Minibinder swaps against bacterial FliL

The target is the bacterial flagellar protein FliL.

Target sequence: MVWKSKKGFKWMLLSFVIITFLSACNSEEEVEEPEVIREGPPPLENPQYVDLGTFIVNMPGDKYFLKSSIQIAFNDPIPKAWMQARLPIVKDMLVTHLQTISVEQFDDLRSRPIIKNDIKLRINSLFPNKPQWEDAAPVRKILFSEFYRQ

Starting binder sequence: GLSVKVFFDEDGQPAIMVKDRETGELAGAVDPAGEFSNVTPEELKKLLRKHRDPELDKDIDEALEMLRRAREEDPDNEYIDKAIELLEDVKNN

Backbone model:
Amino acid sequence: MVWKSKKGFKWMLLSFVIITFLSACNSEEEVEEPEVIREGPPPLENPQYVDLGTFIVNMPGDKYFLKSSIQIAFNDPIPKAWMQARLPIVKDMLVTHLQTISVEQFDDLRSRPIIKNDIKLRINSLFPNKPQWEDAAPVRKILFSEFYRQ
Amino acid sequence: GLSVKVFFDEDGQPAIMVKDRETGELAGAVDPAGEFSNVTPEELKKLLRKHRDPELDKDIDEALEMLRRAREEDPDNEYIDKAIELLEDVKNN
């Protein structure tokens, strides 16, 4: 009987291919062994910070308060000085906006970074459309020492 | 005297800010992620050690508490760990 085991021969070839594939795919489970050498932080031009202070606002429904203590950081002293001369406008916008954050939105942990980033975007929207500086978003970081409800 | 306070950016990354307690002038800031540091971590540690007093020690303990709470919410954040390490090094020396 001529190799009626052609079925067995296909199994043997299939087996070899599978084994070769598994050996060649040393898997993603390997722990990333070498840490990338981290360069130290770039020496920044002296970062410029502005303290916006503490905000305590009623949240929608008037059962809870939102408390937030905020600083903002600039790389460029020119937009910093522009905004410092206009702090009441910035603070008024923040009070108004913070009052719109619902308890449900705040309590959703997925929403927290979105809320914080939206605050940063709203502060940056207060700068003039054609400023003396090139950066359209001069506030480079927003810093919270407190961000909670009671 | 000096004060120290920890802040968190919009992405949850920490920053340590040291100010003159009387004038409010910035004496040093370290962002362990590195973008907005104006001194090195070693310079900040030296500054804090040189001006240690009971009020600054209280500020360090409060900052550490905030960092440890943040670590519970974000346990894989290496920059929170680096900030804790910085302040613990000051406290223990």

All structures and binding effects described here are computed, and none has been measured.

The first design makes the swap M66R in the binder's second helix, where Met66 packs against the target's Ser145. My guess, from the prediction, is that M66R weakens binding. The model no longer places the binder reliably, so the new contacts are unknown. A long, charged arginine may fit poorly where a flexible, nonpolar methionine lay. The starting design remains the reference.

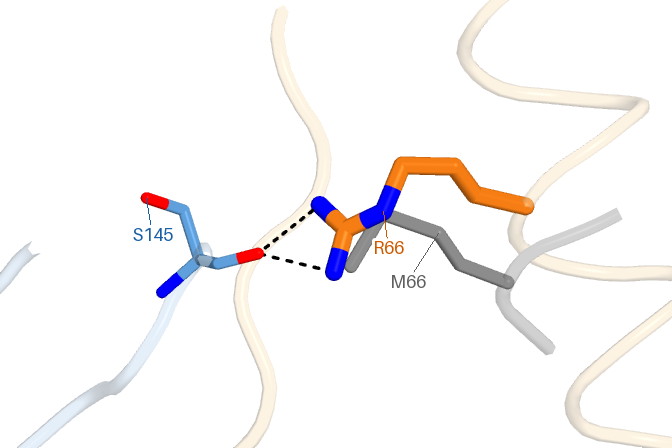
M66R beside the target's Ser145, with the old side chain in gray, the new one in orange and target residues in blue. Only one of the repeated predictions is pictured each time, with dashes for its possible hydrogen bonds; the discussion ignores those that don't recur across predictions.

Next comes E10Q/A29T. The binder's Glu10, in a loop, rests against the target's Lys116, Asn117, Lys120 and Ile142, forming a salt bridge with Lys120 and hydrogen bonds with the Ile142 backbone. Ala29, in the third strand, grazes the target's Tyr49. Predicted binding under E10Q/A29T is improved. Gln10 gives up the salt bridge but keeps the packing and hydrogen bonds, Thr29 still only grazes Tyr49, and the binder's Asp11 gains a hydrogen bond to Asn117. Reach and hydrogen bonding may matter more than charge at position 10, though neither swap can be credited alone. Both are carried forward in the new reference.

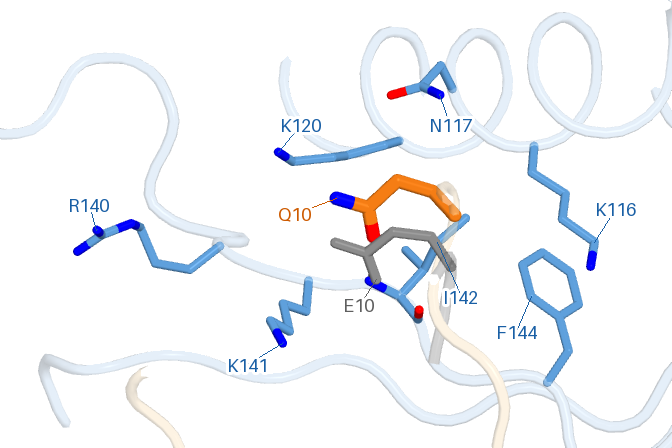
E10Q among the target's Lys116, Asn117, Lys120 and Ile142.

D9E/Q10N lengthens one binder side chain and shortens its neighbor. Asp9, in the first strand, forms a salt bridge with the target's Lys141, while Gln10 hydrogen-bonds to the Ile142 backbone. When D9E/Q10N is introduced, the modelled complex is much weaker, and its geometry is uncertain. Each swap keeps its functional group but moves it by one carbon, which suggests that distance matters for at least one of them.

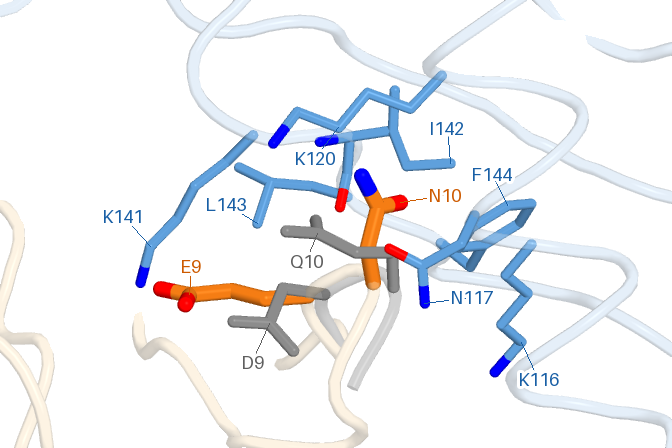
D9E/Q10N laid onto the reference pose, near the target's Lys141 and Ile142.

In E35Y/P41Q, the binder loses Glu35, a loop residue paired with the target's Arg140, and Pro41, a first-helix residue with no consistent target contact. My computed guess is that E35Y/P41Q leaves binding about unchanged. Tyr35 only brushes the target from Pro41 to Leu44, and the binder's Gln41 makes no lasting contact. The salt bridge goes, as does a backbone hydrogen bond from the binder's Phe36 to Tyr49, so both seem dispensable here. Neither swap is kept.

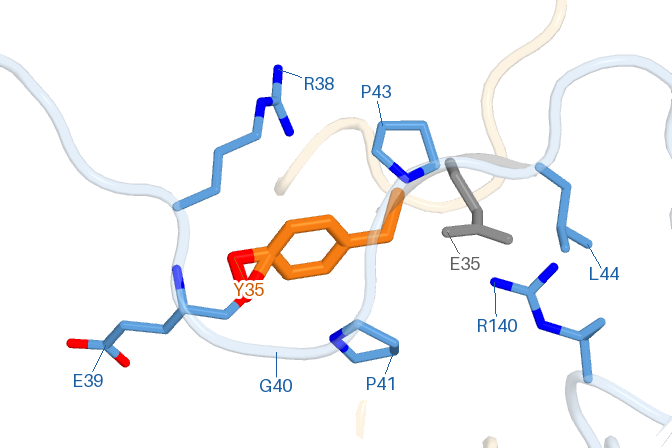
E35Y near the target's Pro41, Pro43, Leu44 and Arg140.

F7N/F8S replaces two aromatic residues in the binder's first strand. Phe7 lies against the target's Gln71, Leu143, Phe144 and Ser145, and Phe8 hydrogen-bonds to Phe144, backbone to backbone. Binding under F7N/F8S is predicted to be severely impaired, with no dependable placement of the binder. Small polar side chains probably give up too much nonpolar packing and may support the strand less well, although the two effects cannot be separated.

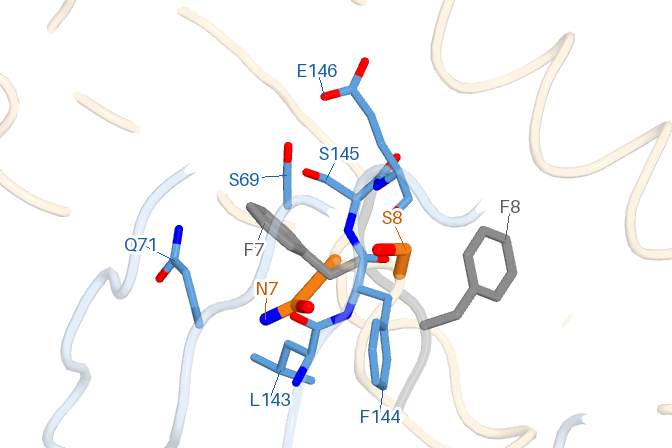
F7N/F8S laid onto the reference pose, beside the target's Gln71, Leu143, Phe144 and Ser145.

K82R sits in the binder's third helix, where Lys82 forms a salt bridge with the target's Glu39. When K82R is introduced, the predicted complex is essentially no different. Arg82 keeps the positive charge yet makes no persistent target contact. The original bridge probably contributes little, as is common for charge pairs exposed to water. The reference keeps lysine.

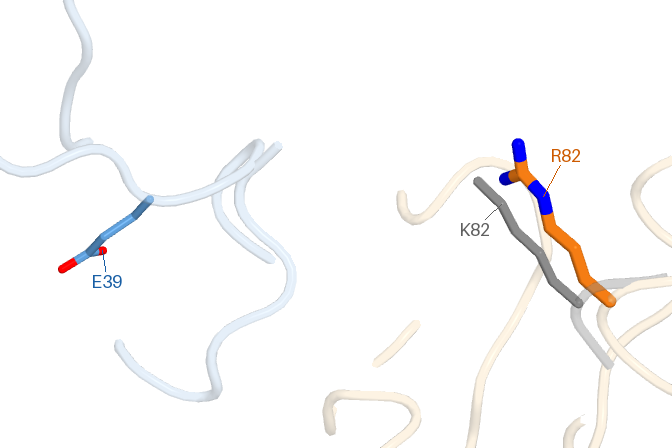
K82R near the target's Glu39.

F8Y/Q10H changes the binder residues whose backbones bond to the target's Phe144 and Ile142, respectively. Gln10 also lies against the target helix bearing Lys116, Asn117 and Lys120. Going by the model, my guess is that F8Y/Q10H greatly weakens binding. No trustworthy arrangement of the chains emerges. Histidine's rigid ring may not follow glutamine's path, or tyrosine's hydroxyl may be unwelcome at position 8.

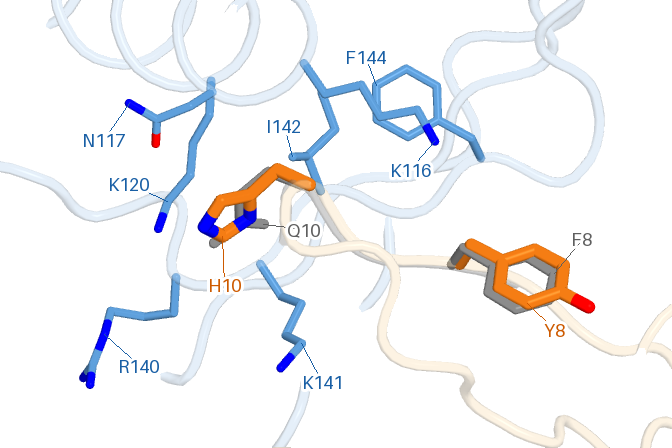
F8Y/Q10H with the target's Lys116, Asn117, Lys120, Ile142 and Phe144.

F8L/N38T alters the binder's Phe8, with its backbone bond to the target's Phe144, and Asn38, a loop residue resting on the target's Pro47. Computed binding under F8L/N38T is improved. Leu8 keeps the backbone bond and Thr38 stays on Pro47, while the binder's Gln10 stops packing against Ile142. These contacts do not explain the gain, and either swap could be responsible, but position 8 evidently does not need a ring. This design becomes the reference.

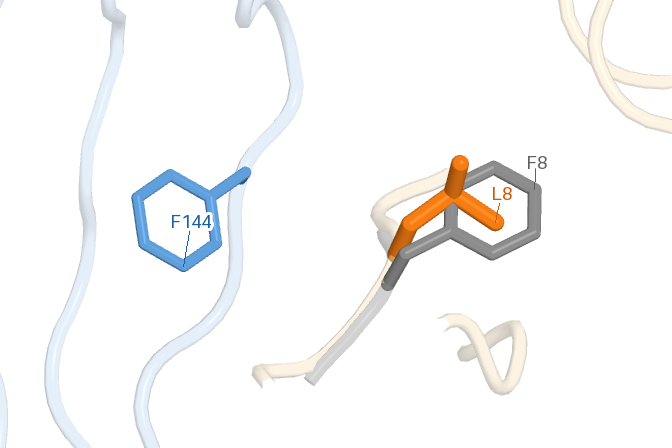
F8L beside the target's Phe144.

K5E/D9I changes two charges on the binder's first strand. Lys5 leans on the target's Ser145, and Asp9 pairs with Lys141. When K5E/D9I is introduced, the complex is expected to be far weaker, and the model cannot settle on a binding position. Isoleucine cannot form a salt bridge, which is a plausible cause, though the charge reversal at position 5 may also contribute.

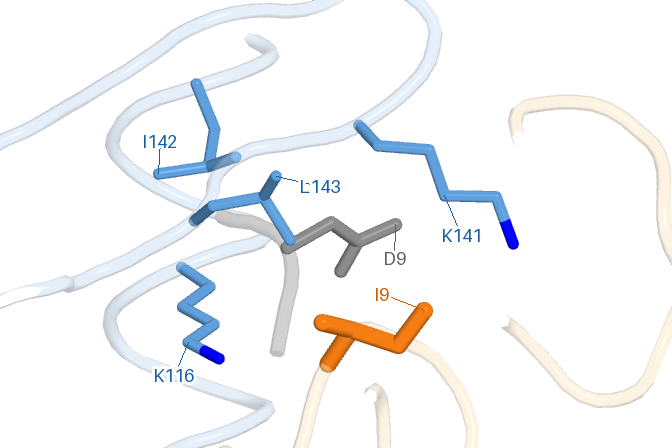
D9I near the target's Lys141, Ile142 and Leu143.

L8E/E73D involves the binder's Leu8, backbone-bonded to the target's Phe144, and Glu73, which forms a salt bridge from the second helix to the target's Arg112. My guess from the computation is that L8E/E73D sharply weakens binding. The binder's position becomes unclear. Glutamate may be costly at a site that has so far suited purely nonpolar side chains, and the shorter aspartate may fall short of Arg112.

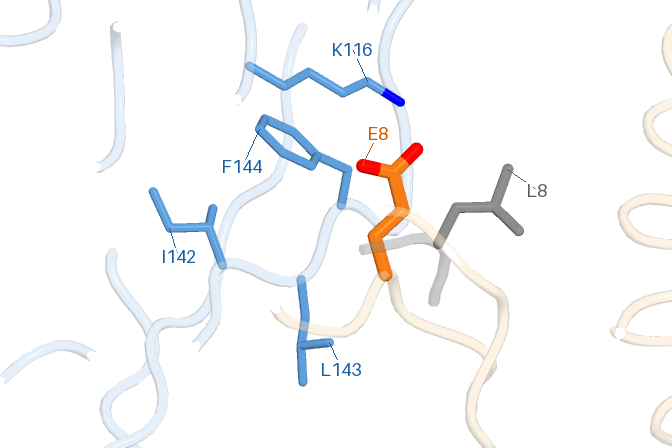
L8E laid onto the reference pose, near the target's Lys116, Ile142 and Phe144.

A15L enlarges a side chain in the binder's second strand, where Ala15 makes only glancing contact with the target's Leu143. Modelled binding under A15L is greatly improved. Leu15 now packs against Leu143, probably filling space that alanine left open and shielding nonpolar surface from water. The gain comes despite the loss of backbone hydrogen bonds from the binder's Glu35 and Phe36 to the target's Leu44 and Tyr49, respectively. A15L joins the reference.

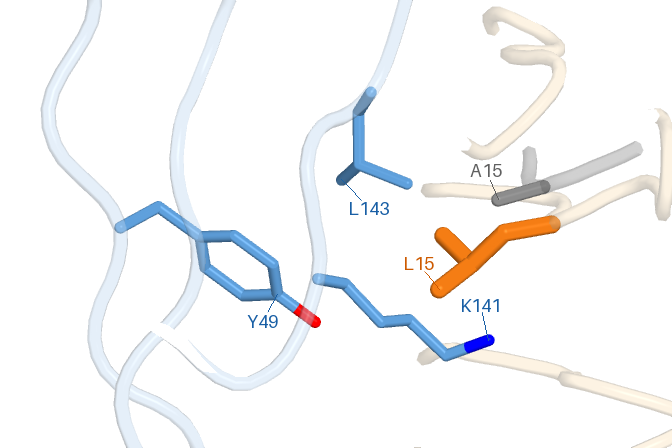
A15L with the target's Tyr49, Lys141 and Leu143.

D9V changes only the binder's Asp9, a salt-bridge partner of the target's Lys141. When D9V is introduced, the predicted complex is much weaker, with no reliable docking arrangement. Valine is similar in size and generally suits strands, so the missing carboxylate is the likely problem. This swap shows that changing position 9 is enough by itself to cause a large predicted loss.

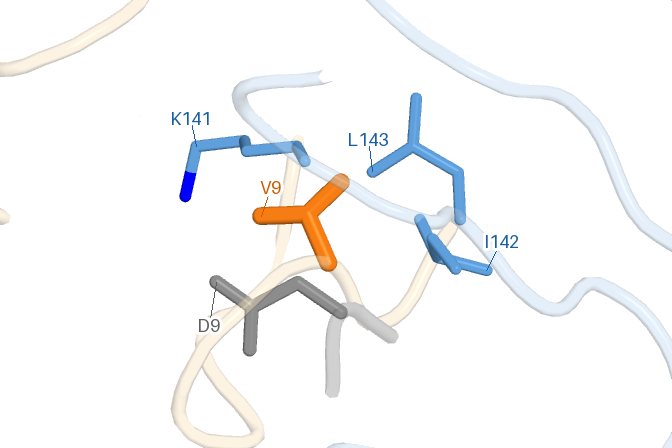
D9V laid onto the reference pose, beside the target's Lys141, Ile142 and Leu143.

D31P replaces a binder loop residue, Asp31, that also forms a salt bridge with the target's Lys141. My guess, based on the modelling, is that D31P weakens binding substantially. How the chains meet is left unresolved. Proline removes the charge, lacks a backbone amide hydrogen and restricts the loop's shape, so the cause could be the lost bridge, a distorted loop or both.

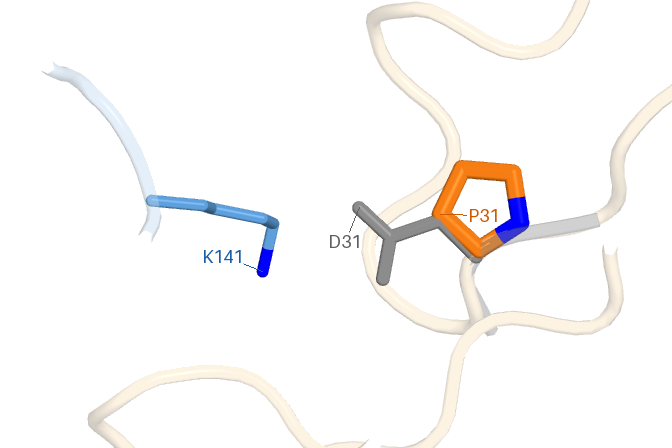
D31P laid onto the reference pose, near the target's Lys141.

F7K/L15K puts lysines at two binder strand positions. Phe7 and Leu15 both press on the target's Leu143, and Phe7 also meets Gln71, Phe144 and Ser145. Binding under F7K/L15K is expected to be heavily impaired, and the model finds no convincing fit. Burying positive charges against a nonpolar patch, close to the target's own Lys141, is probably costly, though the share of each swap is unknown.

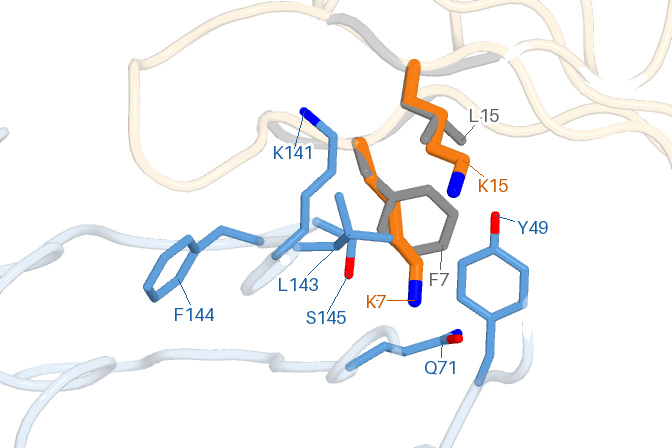
F7K/L15K laid onto the reference pose, with the target's Gln71, Lys141, Leu143 and Phe144.

V6H/D9H introduces two histidines into the binder's first strand. Val6 just skims the target's Ser145, and Asp9 pairs with Lys141. When V6H/D9H is introduced, the computed complex is far weaker and has no well-defined geometry. Histidine cannot supply aspartate's negative charge, which fits the D9V result, but an added effect from position 6 cannot be excluded.

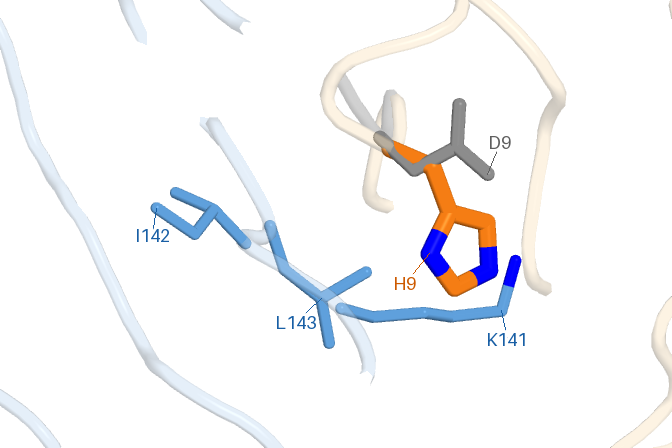
D9H laid onto the reference pose, near the target's Lys141, Ile142 and Leu143.

F7V trades the ring of the binder's Phe7, which contacts the target's Gln71, Leu143, Phe144 and Ser145, for a smaller nonpolar group. My guess from the prediction is that F7V greatly weakens binding. Val7 still meets Leu143, Phe144 and Ser145 but no longer reaches Gln71, and the binder's Leu15 picks up packing on Tyr49. Being nonpolar is apparently not enough here: the site seems to need the breadth of the ring, which asparagine and lysine also lack.

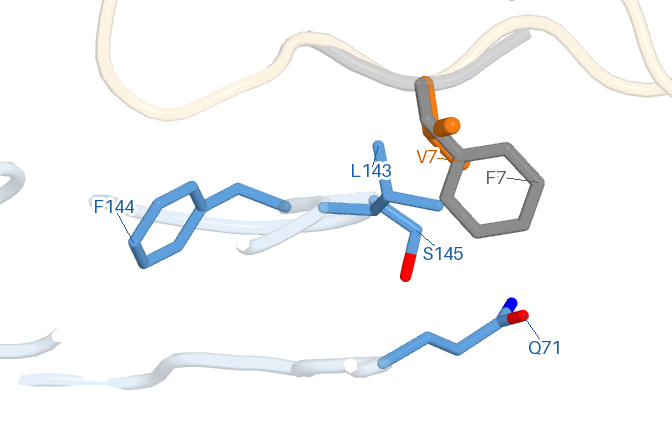
F7V with the target's Gln71, Leu143, Phe144 and Ser145.

The best design overall is the reference reached with A15L. It carries F8L/E10Q/A15L/A29T/N38T and is predicted to bind far better than the starting design, with a confidently modelled interface.

Final binder sequence: GLSVKVFLDQDGQPLIMVKDRETGELAGTVDPAGEFSTVTPEELKKLLRKHRDPELDKDIDEALEMLRRAREEDPDNEYIDKAIELLEDVKNN

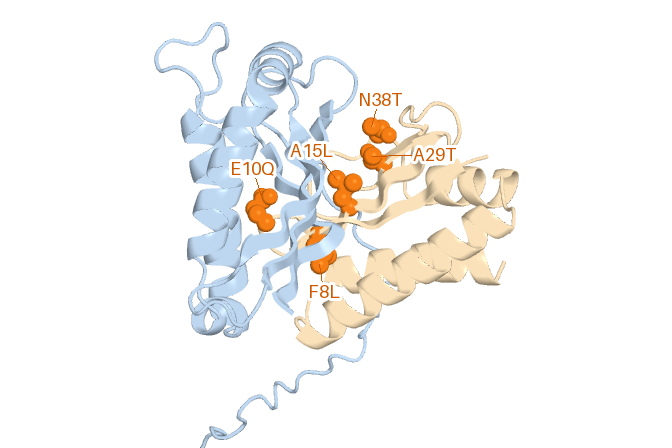
The whole final complex, with the target in pale blue, the binder in pale orange and the side chains that differ from the start as orange spheres.

The predictions favor a binder that lies along the target strand from Lys141 to Ser145, making backbone hydrogen bonds from position 8 to Phe144 and from position 10 to Ile142. Around the target's Leu143 they favor a large aromatic residue at binder position 7 and a leucine at 15, the clearest single gain. Opposite Lys141 they favor aspartates at 9 and 31. Position 8 takes leucine or phenylalanine, and position 10 suits a long polar side chain such as glutamine, lying against Lys116, Asn117 and Lys120.

The favored design also sets its Phe36 against the target's Pro47, Tyr49, Ala73, Phe74, Arg140 and Lys141, and its Met17 and Leu26 against Tyr49, although none of these binder residues is varied. Its Glu73 pairs with Arg112 and is never swapped alone. The salt bridges from binder positions 35 and 82 appear optional.

The predictions argue against shrinking Phe7, replacing Asp9, or placing proline at 31 or arginine at 66. With less certainty, because the swaps come in pairs, they also disfavor lysines against the target's Leu143, polar or charged side chains at binder position 8, and asparagine or histidine at 10.